User: The target is a DUF1059 domain-containing protein from Pseudomonadota, possibly just one domain of it, and the binder is a 125-residue nanobody.

Target sequence: MARQFIDCREFPSDSKCTIAISADSQEELMEAAVQHAVAVHGAKDTPEFREEVRRSMHAGTPPLKVA

Starting nanobody: QVQLVESGGGSVQAGGSLRLSCAASGNTSRLSIMGWFRQGPGKEREGVASIRRYFGFTYYTDSVKGRFTISQDNAKNTIYLQMNSLKPEDTAMYFCAGSLDVYPNYDDENDYDYWGRGTQVTVSS

Computed backbone of the complex, before any changes:
């Protein structure tokens, strides 16, 4: 039941995406992150992409600023 | 288990353009990031541009922003570097690199697991 997040600010990019997504379940976080990446970043929803999303998850909540 | 092969290097005059290619083969599904490093005469190797293969995010070092564009064709497991408005300072051996790390330091060559042999780019005045 640990809360997790994915944070676009951590990817080096000129895309200016500042969205972070948090959830208490990996399933909720996965679906939100995948929908965001497909709609906004042009990602394709494949098993390989979903594994990359899973590998990008952090425990806890996103910081107010990225280092 | 991953091999990276660069192509497209050569000599051009300042203001010219070149396009580099890097084809990846082997077990490439775990490569989270691919990118380009370069090493000029008497200089340390430095990161140039990188792309997160599955998210599509790109990174550029400041000296190439607006002039270089990294792109990919995942169906061919290939990344490209379009280099426009070339300057003599861009003269270097350009290396393709791949990382299994989800969050590598893009400037740190030690965060990259696979390397090509390099392709020479020479820009004359």
């Amino acid at each position: 039941m640990a809360r997790q997040f994915i944070d676009c600010r951590e990817f080096p990019s000129d895309s200016k995406c500042t969205i972070a997504i948090s959830a208490d379940s990996q399933e909720e976080l996965m679906e939100a992150a995948v929908q965001h990446a497909v709609a906004v970043h042009g990602a394709k929803d494949t098993p390989e992409f979903r594994e990359e999303v899973r590998r990008s998850m952090h425990a806890g909540t996103p910081p107010l600023k990225v280092a | 288990q991953v091999q990276l092969v660069e192509s497209g290097g050569g000599s051009v005059q300042a203001g010219g353009s070149l396009r580099l290619s890097c084809a990846a083969s082997g077990n490439t599904s775990r490569l989270s990031i691919m990118g380009w490093f370069r090493q000029g005469p008497g200089k340390e190797r430095e990161g140039v541009a990188s792309i997160r293969r599955y998210f599509g995010f790109t990174y550029y070092t400041d000296s190439v922003k607006g002039r270089f564009t990294i792109s990919q064709d995942n169906a061919k497991n290939t990344i490209y570097l379009q280099m426009n408005s070339l300057k003599p300072e861009d003269t270097a051996m350009y290396f393709c690199a791949g990382s299994l790390d989800v969050y590598p330091n893009y400037d740190d060559e030690n965060d990259y697991d696979y390397w090509g042999r390099g392709t020479q780019v020479t820009v004359s005045s």

Where does the nanobody sit?

Expert: It covers the target's helical stretch from E48 to S56, the region from E10 to D14, and nearby H41 and H58. Numbering is sequential along each chain, with no antibody scheme. All structures and binding effects here are computed rather than measured, so they may be mistaken.

User: Binder Y54, in CDR2, rests against target E48, F49 and E52. What does Y54->F do?

Expert: It ranks lower than the parent, the best design so far, and has no reliable placement on the target. Only the hydroxyl is removed, so that group may suit the two glutamates nearby.

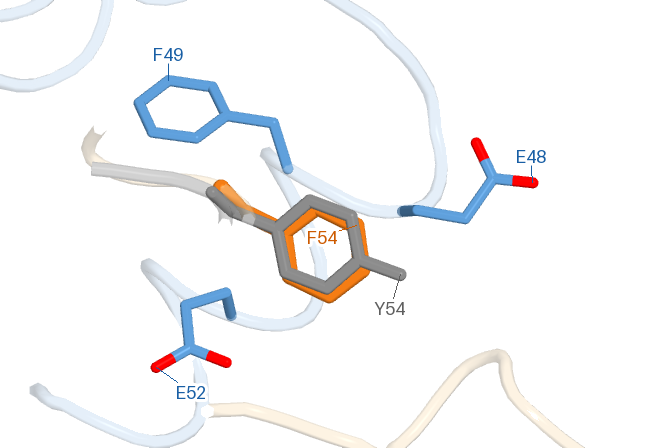
Y54->F beside target E48, F49 and E52, with the old side chain gray, the new one orange and target residues blue. Here and below, any dashes link polar atoms that lie close in one sampled model; some don't hold up in repeat predictions, and the text doesn't count them.

User: What about D111->Y? This CDR3 aspartate has no consistent contact with the target.

Expert: The mutation is predicted to be harmful, and the docking becomes uncertain. The contacts don't explain why.

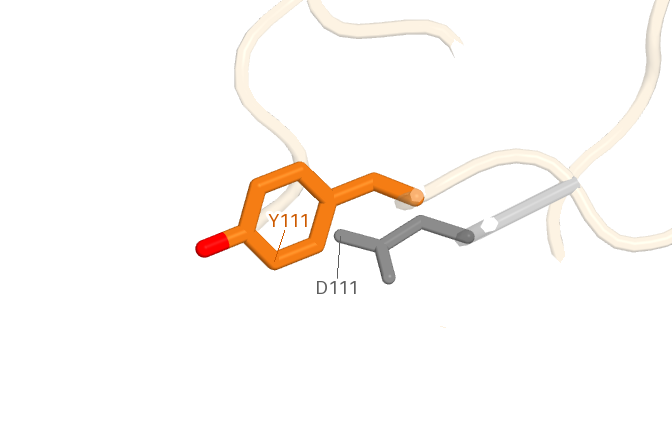
D111->Y, with no target residue near enough to draw.

User: D101, also in CDR3, only grazes target R55. How does D101->Y fare?

Expert: It is predicted to diminish binding, again without a dependable pose. A negative charge near that arginine may be useful even with little direct contact.

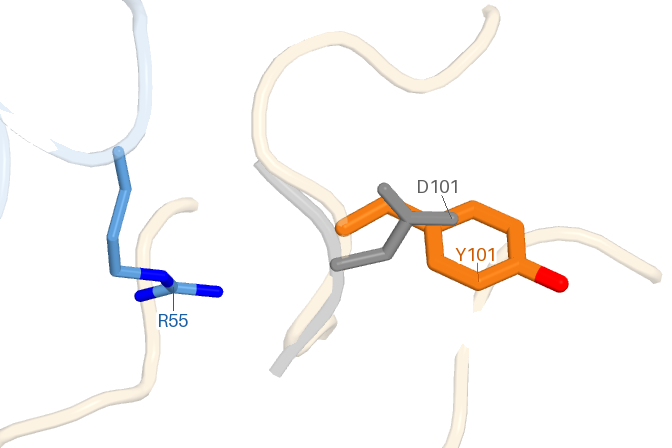
D101->Y near target R55.

User: S32, in CDR1, hydrogen-bonds to target E52 and R55, and Y54 lies against E48, F49 and E52. What happens with S32->A + Y54->R?

Expert: The variant ranks lower, and its position is unclear. Alanine lacks serine's hydroxyl and arginine lacks tyrosine's ring, so either mutation could be responsible.

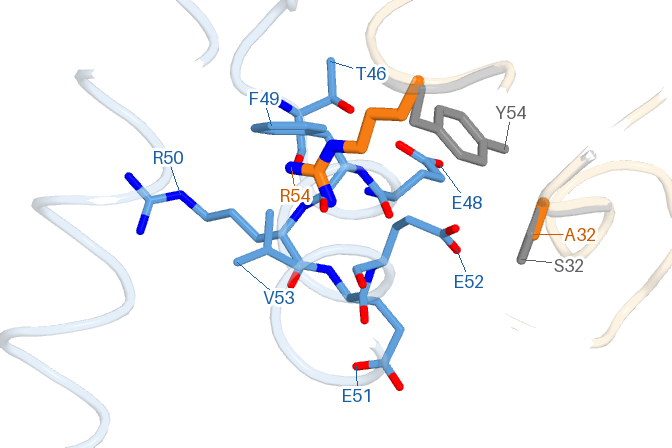
S32->A + Y54->R laid onto the parent's pose, with target T46 and E48 through V53.

User: CDR2's F55 touches target F11, F49, E52 and V53, while CDR3's Y106 touches P12. How about F55->W + Y106->V?

Expert: This ranks far higher and becomes the parent. W55 contacts target F11, A37, H41 and F49, while V106 has no stable contact. The larger ring plausibly fills this mostly hydrophobic pocket better, though the two mutations' contributions can't be separated.

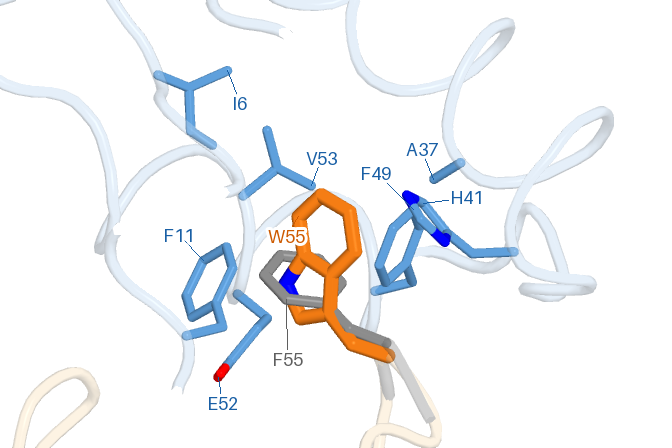
F55->W among target I6, F11, A37, H41, F49, E52 and V53.

User: What does S32->N do, where serine bonds to target E52 and R55?

Expert: It is predicted to be harmful. N32 leans on E52 but makes neither hydrogen bond. Binder R52, Y59 and V102 gain contacts with target E52, P12 and S56 respectively, which apparently don't compensate. The longer amide probably misses the geometry that serine achieves.

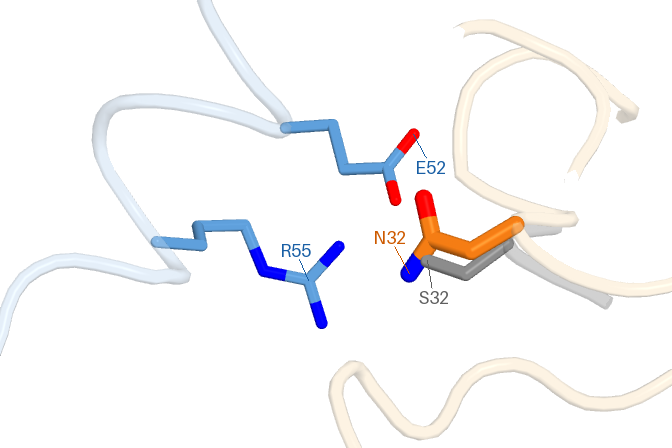
S32->N beside target E52 and R55.

User: Binder R52, in CDR2, lies against target F11 and forms a salt bridge with target E52. What about R52->H?

Expert: It is predicted to boost binding and is carried forward. H52 touches both residues and hydrogen-bonds to E52. Binder W55 leaves target H41 but gains contact with V53 and S56, including a hydrogen bond to S56. Binder Y103 loses a hydrogen bond to target E10, and binder R30 is no longer close to the like-charged target R54. The compact histidine may let its neighbors settle better while keeping a polar link to the glutamate.

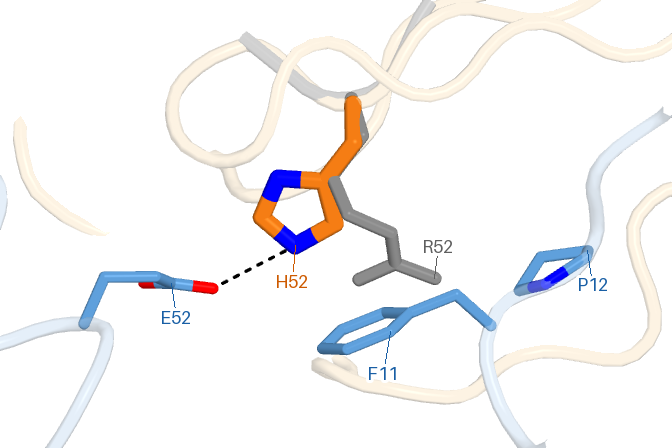
R52->H with target F11, P12 and E52.

User: And S32->W, at the serine that bonds to target E52 and R55?

Expert: That variant ranks far lower, and no convincing complex emerges. Together with the asparagine result, this suggests a tight spot suited to a small hydroxyl side chain.

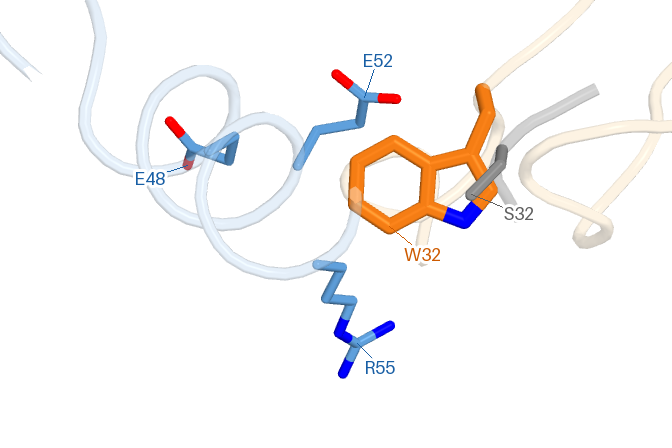
S32->W near target E48, E52 and R55.

User: Y54 still touches target E48, F49 and E52. What is predicted for Y54->W?

Expert: Binding is predicted to diminish. Tryptophan touches the same three residues, so the contacts alone don't account for it. Since phenylalanine also ranks lower, tyrosine's particular shape and hydroxyl may both matter.

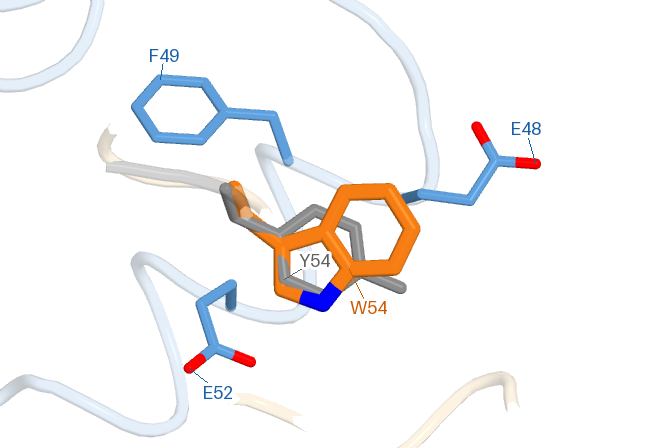
Y54->W against target E48, F49 and E52.

User: V102, in CDR3, sits against target R55 and S56. How does V102->I compare?

Expert: It ranks lower. I102 keeps R55 but loses S56, perhaps because the extra carbon prevents a close fit against the helix.

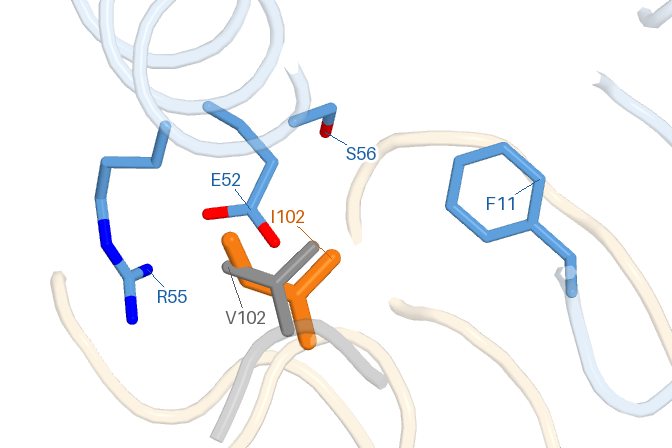
V102->I with target F11, E52, R55 and S56.

User: Y59, in CDR2, only brushes target P12, S13 and D14. What does Y59->K do?

Expert: It is predicted to be helpful, giving a new parent. K59 lies against all three, and binder I33 gains contact with P12. A flexible chain probably follows this loop better than a rigid ring. Its positive charge may also suit D14, although no salt bridge between them is modelled.

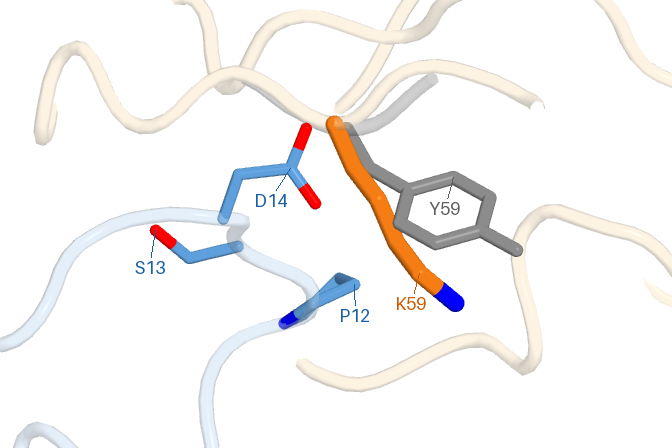
Y59->K along target P12, S13 and D14.

User: Next door, T58 makes a backbone-to-backbone hydrogen bond with target D14. What about T58->V?

Expert: The mutation is predicted to be harmless, ranking about level with the parent, which stays in place. V58 keeps the bond, as expected for an interaction that doesn't use the side chain.

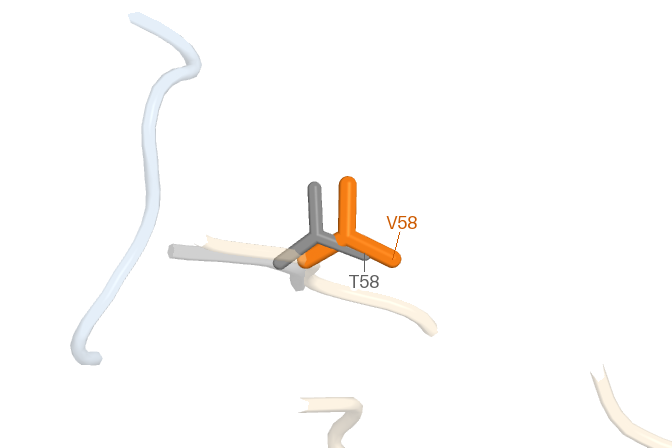
T58->V, with no target residue close enough to be shown.

User: How does V102->P fare, given valine's contacts with target R55 and S56?

Expert: It ranks far lower. P102 retains only R55, and binder W55 loses its hydrogen bond to S56 while regaining H41. Proline may constrain CDR3 awkwardly. Both replacements for valine lose S56, which suggests that this contact matters.

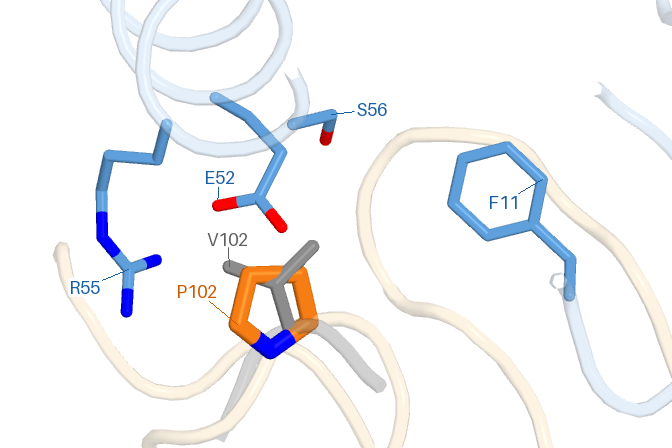
V102->P with target F11, E52, R55 and S56.

User: What happens with Y54->S, where the ring spans target E48, F49 and E52?

Expert: It is predicted to diminish binding sharply. S54 touches F49 and E52 but not E48. A hydroxyl alone seems insufficient without the ring's reach and surface.

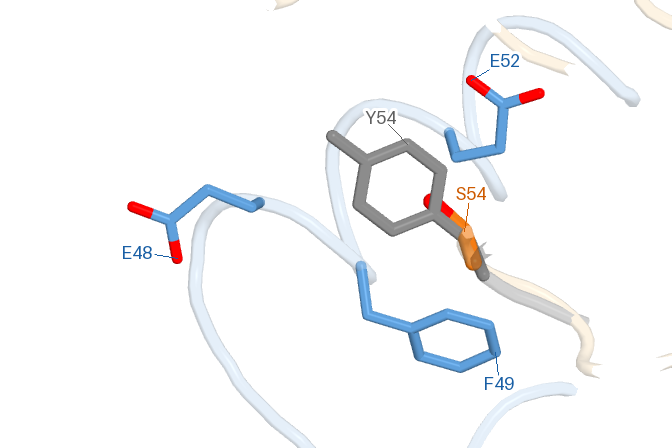
Y54->S beside target E48, F49 and E52.

User: Y103, in CDR3, contacts target E10, F11, S56 and H58, and hydrogen-bonds to the S56 backbone. What about Y103->R?

Expert: The prediction is that it is very harmful. R103 keeps the backbone bond and touches E10, F11 and H58, adding a salt bridge to E10 and a hydrogen bond to H58, but it no longer nestles against S56. The added polar links probably can't replace the fit of tyrosine's ring.

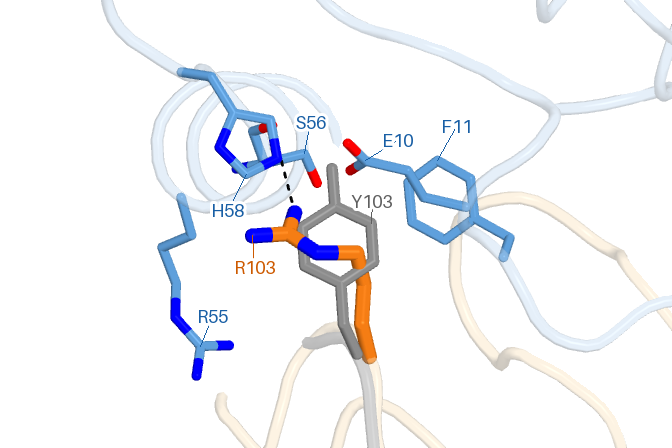
Y103->R among target E10, F11, R55, S56 and H58.

User: W55 now touches target I6, F11, A37, F49 and V53, and hydrogen-bonds to S56. What does W55->T do?

Expert: It ranks far lower, with no trustworthy pose. Threonine likely leaves most of the pocket empty, supporting the idea that a large ring here anchors the nanobody.

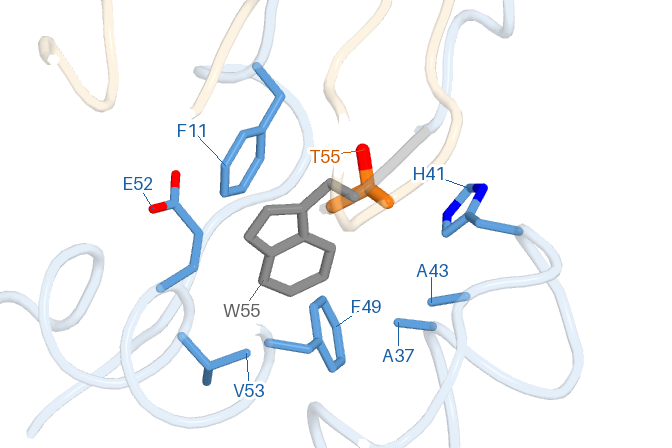
W55->T with target F11, A37, H41, A43, F49, E52 and V53.

User: How about Y103->W, replacing the tyrosine that touches target E10, F11, S56 and H58 and bonds to the S56 backbone?

Expert: Predicted binding is greatly diminished. W103 keeps F11, S56 and H58 but loses E10 and the backbone bond, and binder I33 loses P12. Arginine keeps that bond and tryptophan keeps a ring, yet both rank far lower, so the site seems to need tyrosine's combination.

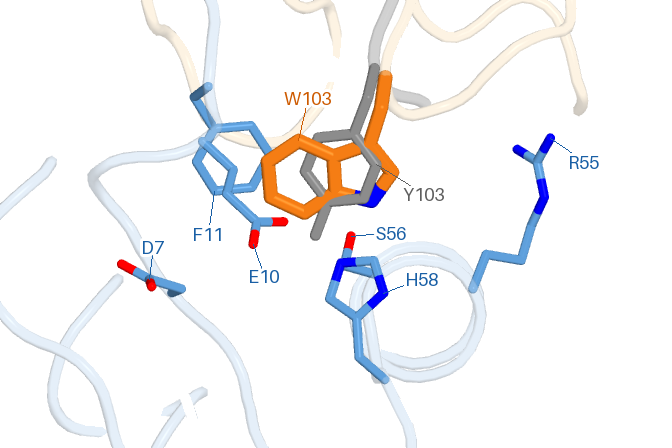
Y103->W among target D7, E10, F11, R55, S56 and H58.

User: Which design is best overall?

Expert: The one carrying R52->H + F55->W + Y59->K + Y106->V. It ranks far higher than the start, and its interface is predicted with confidence.

Final nanobody: QVQLVESGGGSVQAGGSLRLSCAASGNTSRLSIMGWFRQGPGKEREGVASIHRYWGFTKYTDSVKGRFTISQDNAKNTIYLQMNSLKPEDTAMYFCAGSLDVYPNVDDENDYDYWGRGTQVTVSS

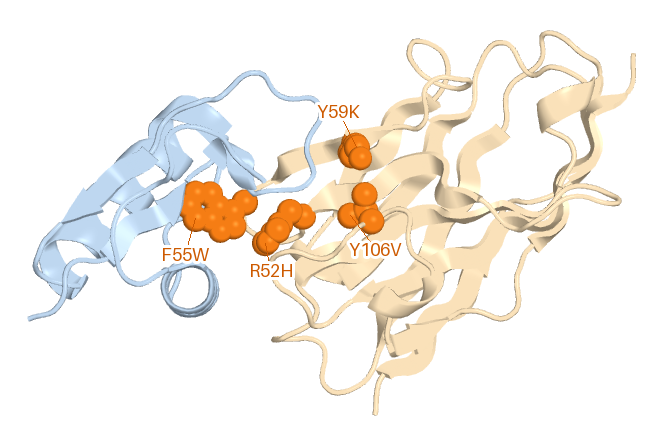
The final complex, with the target pale blue, the binder pale orange and side chains that differ from the start as orange spheres.

User: So what does this target want from a binder?

Expert: The predictions favor a large aromatic at binder position 55, where tryptophan occupies the pocket of target I6, F11, A37, F49 and V53 and bonds to S56. They favor tyrosine at 54, across target E48, F49 and E52, and at 103, against F11 and H58 with a bond to the S56 backbone. Around target E52, R55 and S56, compact residues do best: serine at 32 and histidine at 52 for hydrogen bonds, and valine at 102 for close contact.

Along the target's P12 to D14 loop, the predictions prefer lysine to tyrosine at 59, while 58 works through its backbone and accepts threonine or valine. In the final model, framework Y60 and K65 also engage target D14, through a backbone hydrogen bond and a salt bridge respectively.

The predictions argue against enlarging 32, shrinking 55, putting isoleucine or proline at 102, replacing the tyrosines at 54 and 103, or swapping the aspartates at 101 and 111 for tyrosine. Overall, they favor side chains that fit their spot closely over added bulk or an extra salt bridge.